A nanobody against a PTS EIIB type-4 domain

The target, a PTS EIIB type-4 domain-containing protein from Bacillota, presents a largely helical site where hydrophobic side chains lie among charged and polar ones. A binder must cover the greasy surface while leaving room and partners for the polar groups around it.

Target sequence: MSLNLVRVDDRLIHGQVLLMWTKVRQGDAIILLVDDELANDPFLKEVFINAGNGLGKKVYIFTVEQAIEKVPKAISGKKKYYLISKKIEQLYLLKKKGVDFGKEIIFGTASKAEGTEKVYNNVYLSPNDMKYCEYLNAQGIDIQFKLIPDEKGLTFKEVQSNYKGG

Starting nanobody: QVQLVESGGGLVQAGGSLRLSCAASGLTFSLGVMGWFRQAPGKEREFVAAINLKGSPVYADSVKGRFTISRDNSKNTQYLQMNSLKPEDTAVYYCAAVPGGLGLYGKGDLYWGQGTQVTVSS

Modelled complex:
Amino acid sequence: MSLNLVRVDDRLIHGQVLLMWTKVRQGDAIILLVDDELANDPFLKEVFINAGNGLGKKVYIFTVEQAIEKVPKAISGKKKYYLISKKIEQLYLLKKKGVDFGKEIIFGTASKAEGTEKVYNNVYLSPNDMKYCEYLNAQGIDIQFKLIPDEKGLTFKEVQSNYKGG
Amino acid sequence: QVQLVESGGGLVQAGGSLRLSCAASGLTFSLGVMGWFRQAPGKEREFVAAINLKGSPVYADSVKGRFTISRDNSKNTQYLQMNSLKPEDTAVYYCAAVPGGLGLYGKGDLYWGQGTQVTVSS
């Protein structure tokens, strides 16, 4: 699989954390899945491109609509990519549209917001986020909640069993 | 406390030139991407130009070919050379910057200047 890392990170490029992942997962480039506001912000796009260059990696920034075409092309090529989404919802939407991005998601961060519950360090999920995770897990995708590679983390089943709901 | 201070704004006739400067002070860290935005009366703030640490620029289509952004990292200062000015370039110009090194996490990580008025008369 040309996607060696599929990760949810609400900071997208969390520099020191992503550097640790580069040491255990080889990647030539980074695909960021973002909302329309960020995709249309030339200044913030340059910030993320510059951050990726600091890791020696080109950065491509797509909305879900663009990624439906672009991610399958990345998978079929010879380059190795990291796929990093801002939210779990974006990976859910890709899967609903029939995009195969493999069998593993590393859930790194999701910030606290109204209606969310802390499920792990740096991870707050809403009831909708839980439904997205449930769908993806039912499709045979292993969701591991951890920030850095050496962390034990939690499985989705462990998160699900502890989640009190919204 | 980090401060960004713009200078070089003013009144100029159409076709003229201005050079804006933005100096950063109070830094305990290096600056990364730097840039300029502008806001005309009754309009939303819009992107003008950005420049990365290596000096590679990006421009809005409306200013490409007329404006040049540059930076002097030894002075923590960026510049916007504005040539062939048009009345539609009239706006308050704001400089912006993010911390250097590892990535920006959202709009809350941007530092903003107070703005400098540019007025282009016809």

Numbering is sequential along each chain, rather than by an antibody scheme. All structures here are computed, and each verdict rests on a predicted interface, not a measured affinity.

At the start, the binder surrounds target Phe43 with Val33 of CDR1, framework Phe37 and Phe47, Ala50 of CDR2, and Ala96, Val98 and Leu110 of CDR3. Each variant is made from, and compared with, the best design so far, called the working design. Swaps always refer to binder residues.

1. p.Gly35Ile/p.Leu102Gln is predicted to be strongly deleterious. In the working design, Gly35 of CDR1 grazes target Phe43 and Leu102 of CDR3 rests against target Gly15. The variant cannot be placed reliably. Crowding by isoleucine or loss of leucine's nonpolar contact could be responsible.

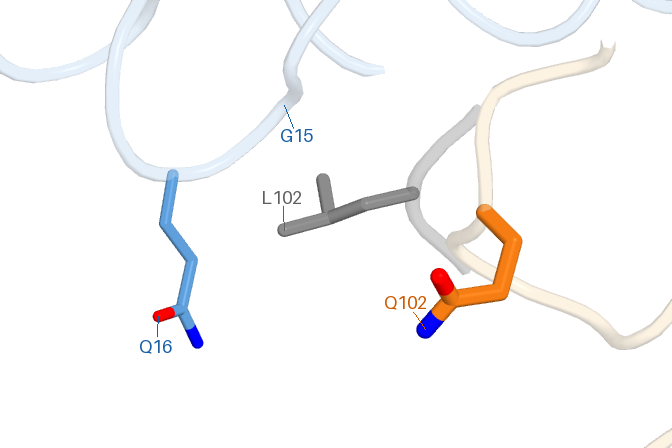
The p.Leu102Gln swap, laid onto the earlier pose near target Gly15 and Gln16, with the old side chain gray, the new one orange and target residues blue. Each close-up shows one of several predicted models, with close polar atoms joined by dashes; the description keeps to bonds found in a majority of the models.

2. p.Met34Ser/p.Ala50Lys/p.Lys107Tyr is far less likely to bind, by the model. Met34 of CDR1 lies at the edge of target Phe43, Ala50 sits against that ring, and Lys107 of CDR3 forms a salt bridge with target Glu37. No dependable pose emerges. A long, charged lysine beside the ring is a plausible cause, though it is not tested alone.

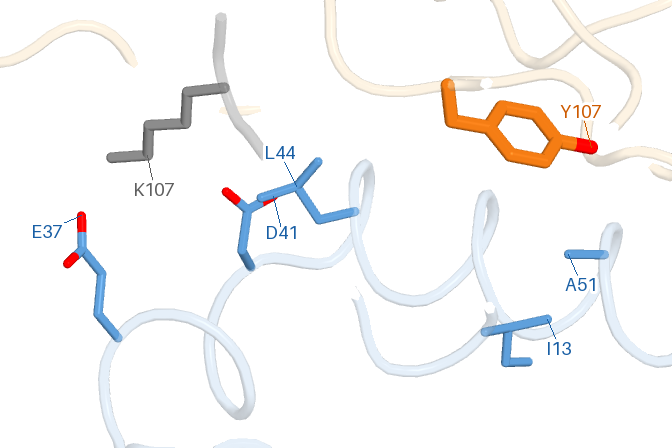
The p.Lys107Tyr swap, laid onto the earlier pose near target Glu37, Asp41 and Leu44.

3. With p.Gly35Leu/p.Leu104Phe, predicted binding is much weaker. Gly35 and Leu104 of CDR3 make only glancing contacts, with target Phe43 and Arg11 respectively, and the variant's placement is uncertain. Both bulky replacements of Gly35 fare badly, suggesting little room there, but each comes with a second swap.

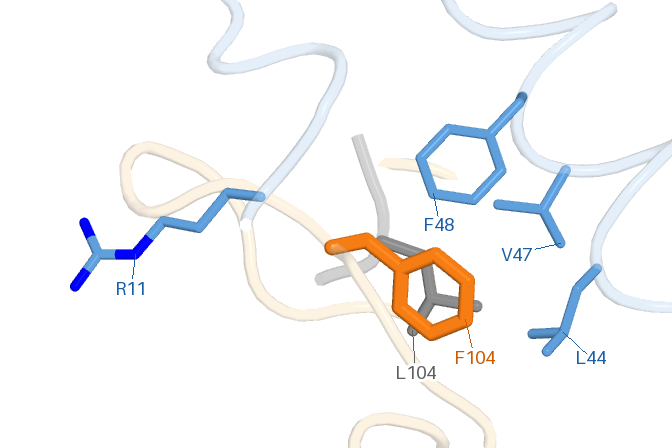
The p.Leu104Phe swap near target Arg11, Leu44, Val47 and Phe48.

4. p.Gly106Arg/p.Leu110Arg outperforms the starting design in silico and becomes the working design. Arg110 keeps leucine's contact with target Phe43 and adds a salt bridge to target Asp41, as suits a hydrocarbon stem with a charged tip. Arg106, replacing a CDR3 glycine with no steady contact, leans against target Arg11 despite their like charges. Binder Tyr105 also gains contact with target Leu44. The salt bridge is an attractive explanation, but neither swap can claim the gain alone.

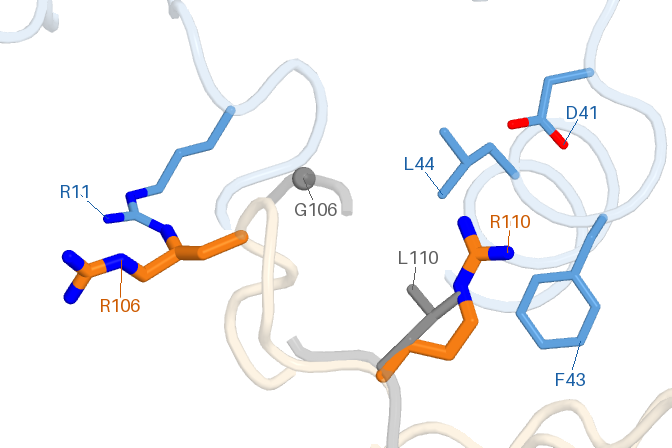
The p.Leu110Arg and p.Gly106Arg swaps near target Arg11, Asp41, Phe43 and Leu44.

5. p.Arg110Ser is computed to be highly unfavorable. The model no longer settles on a pose. Serine is probably too short to replace either arginine's cover of target Phe43 or its pairing with target Asp41, and this single swap shows how much the working design depends on the position.

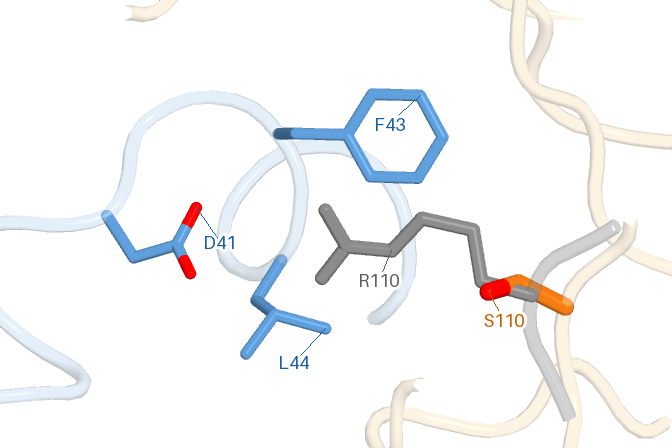
The p.Arg110Ser swap, laid onto the earlier pose near target Asp41, Phe43 and Leu44.

6. p.Val58Asn/p.Arg106Gly underperforms in silico. In CDR2, Asn58 trades valine's packing against target Glu46 for a hydrogen bond to it. Gly106 gives up target Arg11 and only brushes target Leu44, while binder Leu104 loses contact with target His14. The new hydrogen bond apparently does not repay the lost packing.

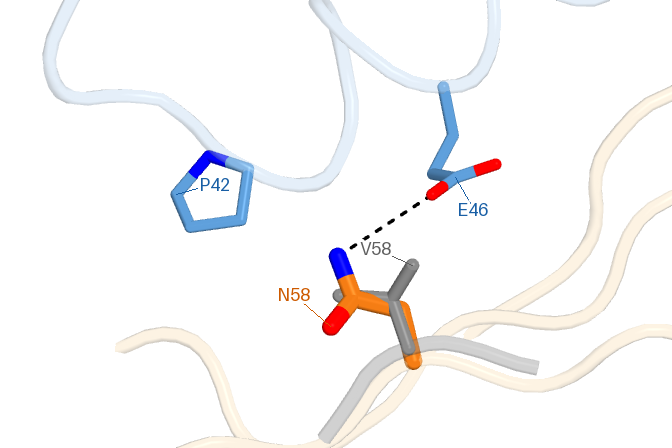
The p.Val58Asn swap near target Pro42 and Glu46.

7. Predicted binding falls sharply with p.Val33Asn/p.Gly103Asp/p.Tyr105Val. Val33 ordinarily touches target Phe43, Glu46, Val47 and Asn50. In CDR3, Gly103 skims target Ile13, and Tyr105 covers target Leu44 and Val47. The variant has no trustworthy pose, perhaps because it brings polar groups to hydrophobic surface while also removing an aromatic ring.

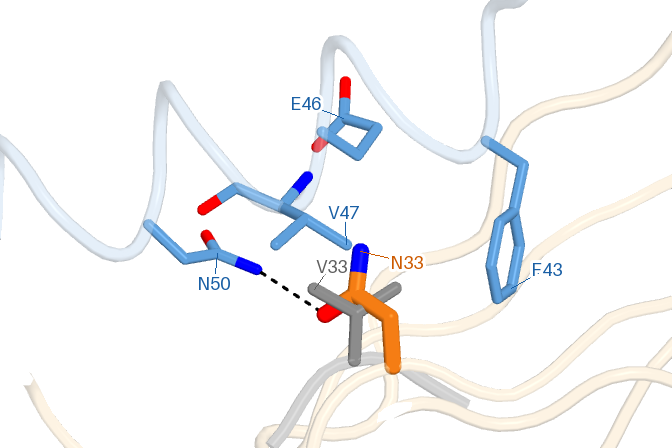
The p.Val33Asn swap near target Phe43, Glu46, Val47 and Asn50.

8. p.Leu104Tyr/p.Arg106Trp/p.Arg110Glu is predicted to be deleterious. Leu104 lies against target Arg11 and His14, whereas Tyr104 just reaches Arg11. Trp106 preserves its predecessor's contact with that arginine. Glu110 loses the salt bridge to target Asp41, which it would be expected to repel, and only grazes target Phe43 and Leu44. Binder Lys107 regains its salt bridge with target Glu37, evidently without making up the difference.

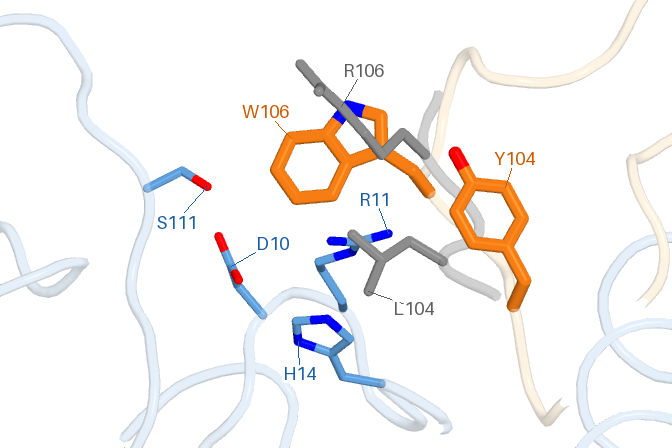
The p.Leu104Tyr and p.Arg106Trp swaps near target Asp10, Arg11 and His14.

9. By the model, p.Ala97Trp is much less likely to bind. Ala97 of CDR3 has only a marginal contact with target Phe43, and the tryptophan variant cannot be positioned with confidence. Its neighbors Ala96 and Val98 both meet that ring, so a large indole between them may distort the base of the loop.

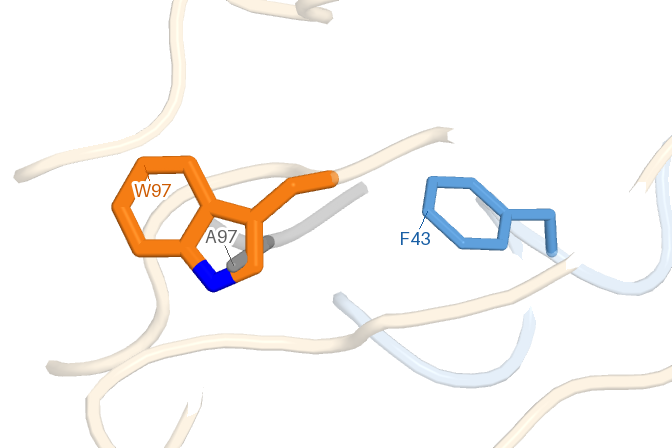
The p.Ala97Trp swap near target Phe43.

10. For p.Val33Leu, predicted binding is weaker. Leucine retains target Phe43, Glu46 and Val47 but loses valine's contact with target Asn50. Binder Ala50 gains packing against Phe43 and binder Asn52 a hydrogen bond to Asn50, so the contacts do not readily explain the decline. The compact shape of valine may simply fit the helix better.

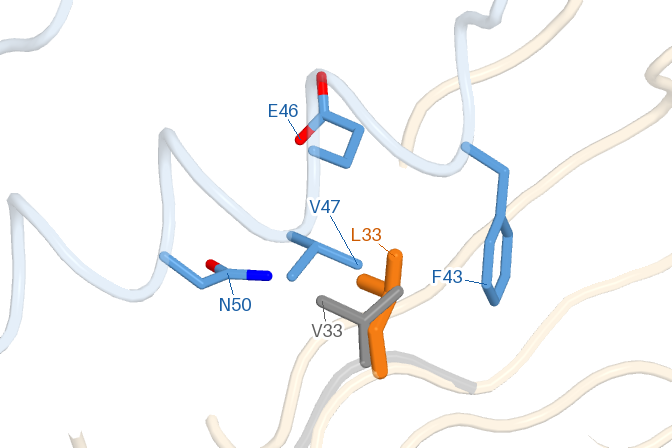
The p.Val33Leu swap near target Phe43, Glu46, Val47 and Asn50.

11. p.Asn52Arg is predicted to be beneficial and is carried forward. Asn52 of CDR2 scarcely reaches target Glu46 and Asn50. Arginine lies along both, adds target Ile49 and forms a salt bridge with Glu46, while binder Ala50 closes against target Phe43. Length and positive charge together seem well matched to this partly acidic stretch of helix.

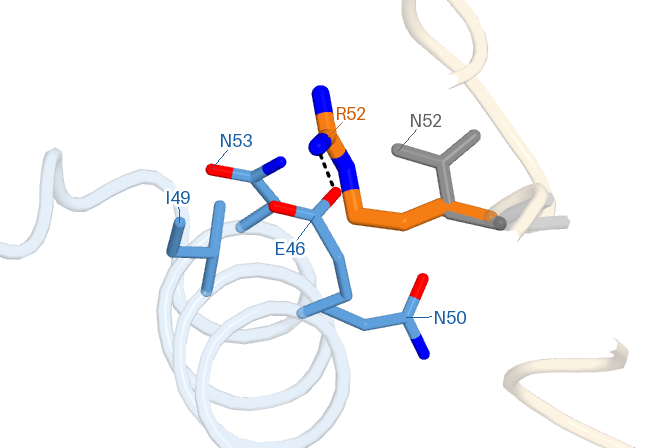
The p.Asn52Arg swap near target Glu46, Ile49, Asn50 and Asn53.

12. p.Lys107Tyr is predicted to be neutral, and the working design stands. Lys107 by now makes only a faint contact with target Glu37, whereas tyrosine settles against target Phe48. The aromatic contact is chemically reasonable but brings no clear advantage here.

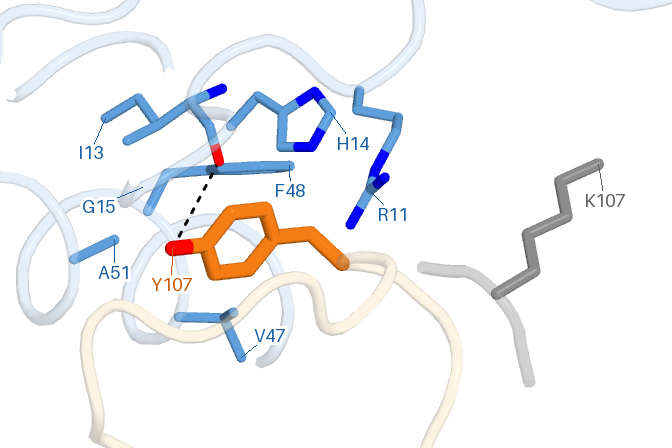
The p.Lys107Tyr swap, with the old binder laid onto the new pose, near target Arg11, Val47 and Phe48.

13. p.Arg52Tyr/p.Leu104Phe underperforms severely in silico. Arg52 contributes packing and the salt bridge to target Glu46, while Leu104 lightly touches target Arg11 and His14. No reliable pose remains. Tyrosine cannot supply the charge pair, although Phe104, also present in variant 3, may share the blame.

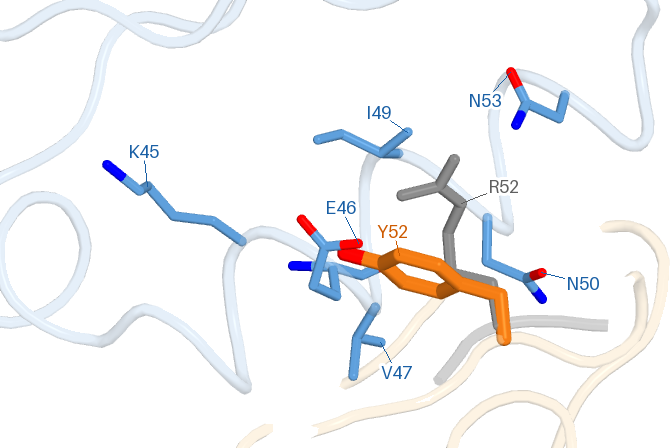
The p.Arg52Tyr swap, laid onto the earlier pose near target Glu46, Ile49 and Asn50.

14. p.Arg52Asn/p.Leu102Pro/p.Arg110Leu is computed to be very unfavorable. Asn52 keeps just a slight touch on target Asn50. Pro102 loses leucine's packing and backbone hydrogen bond with target Gly15, which it now merely skims. Leu110 still covers target Phe43 but cannot pair with target Asp41. Losing the salt bridges at both 52 and 110 is a likely cause.

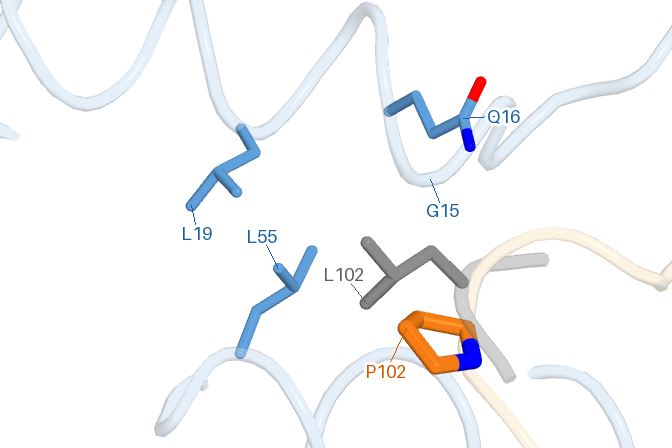
The p.Leu102Pro swap near target Gly15, Gln16, Leu19 and Leu55.

15. p.Leu102Pro alone leaves predicted binding about the same and is not retained. Proline, which has no backbone NH, gives up the hydrogen bond and close packing with target Gly15 for light contacts with target Gly15, Gly54 and Leu55. Leucine's interactions therefore appear dispensable, which points toward the two arginine replacements in variant 14.

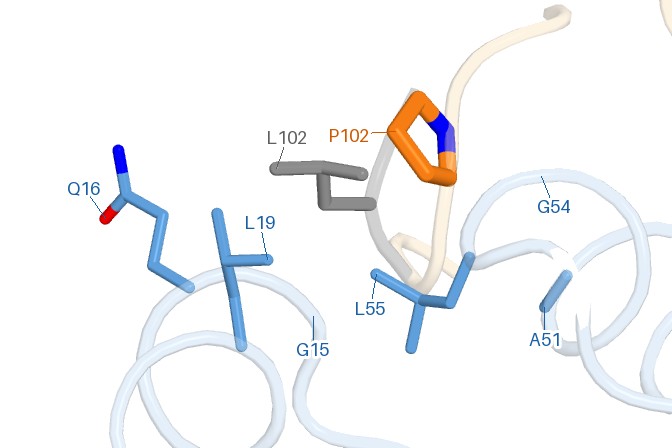
The p.Leu102Pro swap near target Gly15, Gly54 and Leu55.

16. With p.Arg52Tyr/p.Arg110Gly, the design is far less likely to bind, by the model. The swaps remove the charged partners of target Glu46 and Asp41, and glycine has no side chain to cover target Phe43. The pose is unresolved, consistent with the earlier losses at these positions.

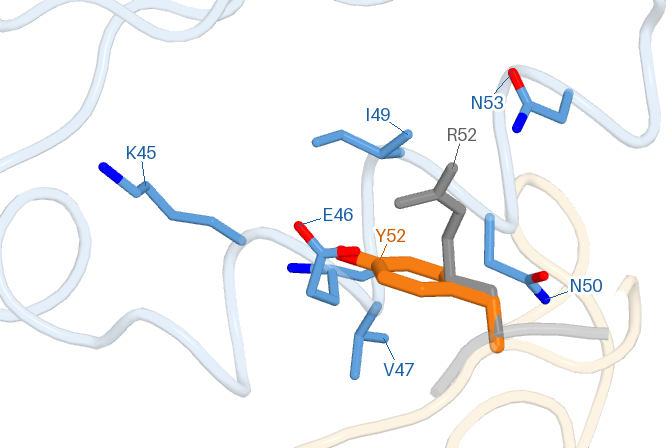
The p.Arg52Tyr swap, laid onto the earlier pose near target Lys45, Glu46, Ile49 and Asn50.

17. p.Val98Leu is predicted to be markedly deleterious. Val98 nestles against target Phe43 and Val47, but the model finds no convincing placement with leucine. Both residues are hydrophobic, so the likely problem is shape: one more carbon and a shifted branch point may be too much for a snug site.

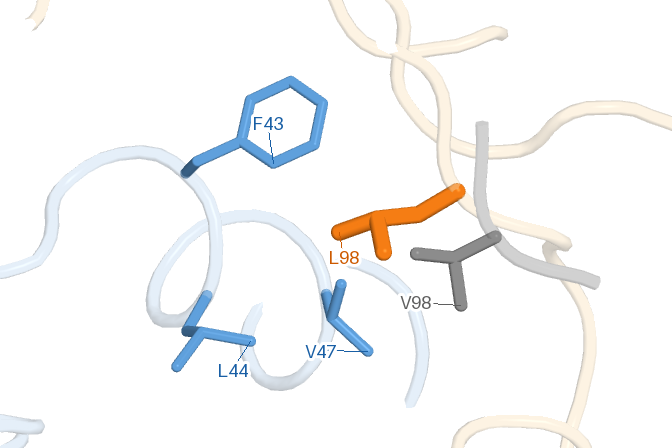
The p.Val98Leu swap near target Phe43, Leu44 and Val47.

18. p.Leu102Pro/p.Arg106Gly/p.Lys107Tyr is computed to be favorable and becomes the working design. The pose shifts. Tyr107 exchanges lysine's faint contact with target Glu37 for packing against target Val47 and Phe48 and a hydrogen bond to the backbone of target Arg11. Gly106 ends the close approach of like charges at Arg11 and brushes target Ile13, Gly15 and Ala51. Pro102 leaves Gly15 and has no steady contact. Binder Tyr105 gains target Leu19, while Arg110 loses its salt bridge to target Asp41. Since Pro102 and Tyr107 are each neutral alone, and Gly106 appears in the weaker variant 6, the benefit may come from their jointly reshaping CDR3.

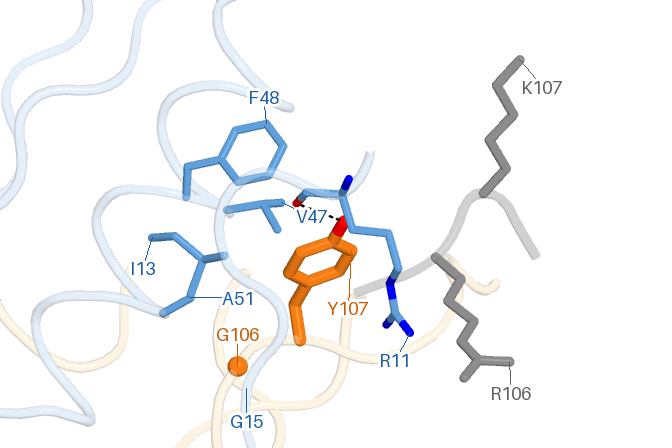
The p.Lys107Tyr and p.Arg106Gly swaps, with the old binder laid onto the new pose, near target Arg11, Ile13, Val47 and Phe48.

Variant 18 is the best design overall. It has a confidently modelled interface and far outperforms the start in silico. It carries p.Asn52Arg/p.Leu102Pro/p.Lys107Tyr/p.Leu110Arg, with position 106 back at its original glycine.

Final nanobody: QVQLVESGGGLVQAGGSLRLSCAASGLTFSLGVMGWFRQAPGKEREFVAAIRLKGSPVYADSVKGRFTISRDNSKNTQYLQMNSLKPEDTAVYYCAAVPGGPGLYGYGDRYWGQGTQVTVSS

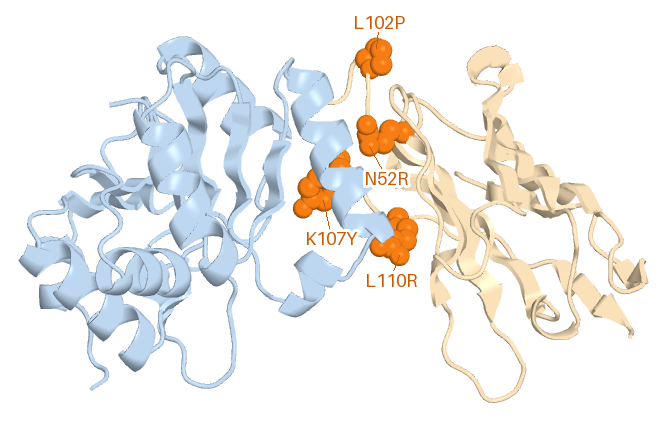
The whole final complex, with the target pale blue, the binder pale orange and side chains that differ from the start as orange spheres.

The predictions favor a binder that encloses target Phe43 with aromatic Phe37 and Phe47 and compact Val33, Ala50, Ala96 and Val98. Binder position 110 appears to need a long side chain against the same ring, and arginine serves even without its salt bridge. Target Glu46 is best met by Arg52, with Val58 alongside. In CDR3, with Pro102 and Gly106 present, the model favors Tyr105 against target Gly15 and Leu19, and Tyr107 against target Val47 and Phe48, hydrogen-bonded to the Arg11 backbone.

The predictions argue against enlarging binder positions 33, 97 or 98, or shortening 110 to serine. On the less certain evidence of combined swaps, they also disfavor bulk at 35, lysine at 50, aromatic rings at 104, an acid at 110 and giving up arginine at 52.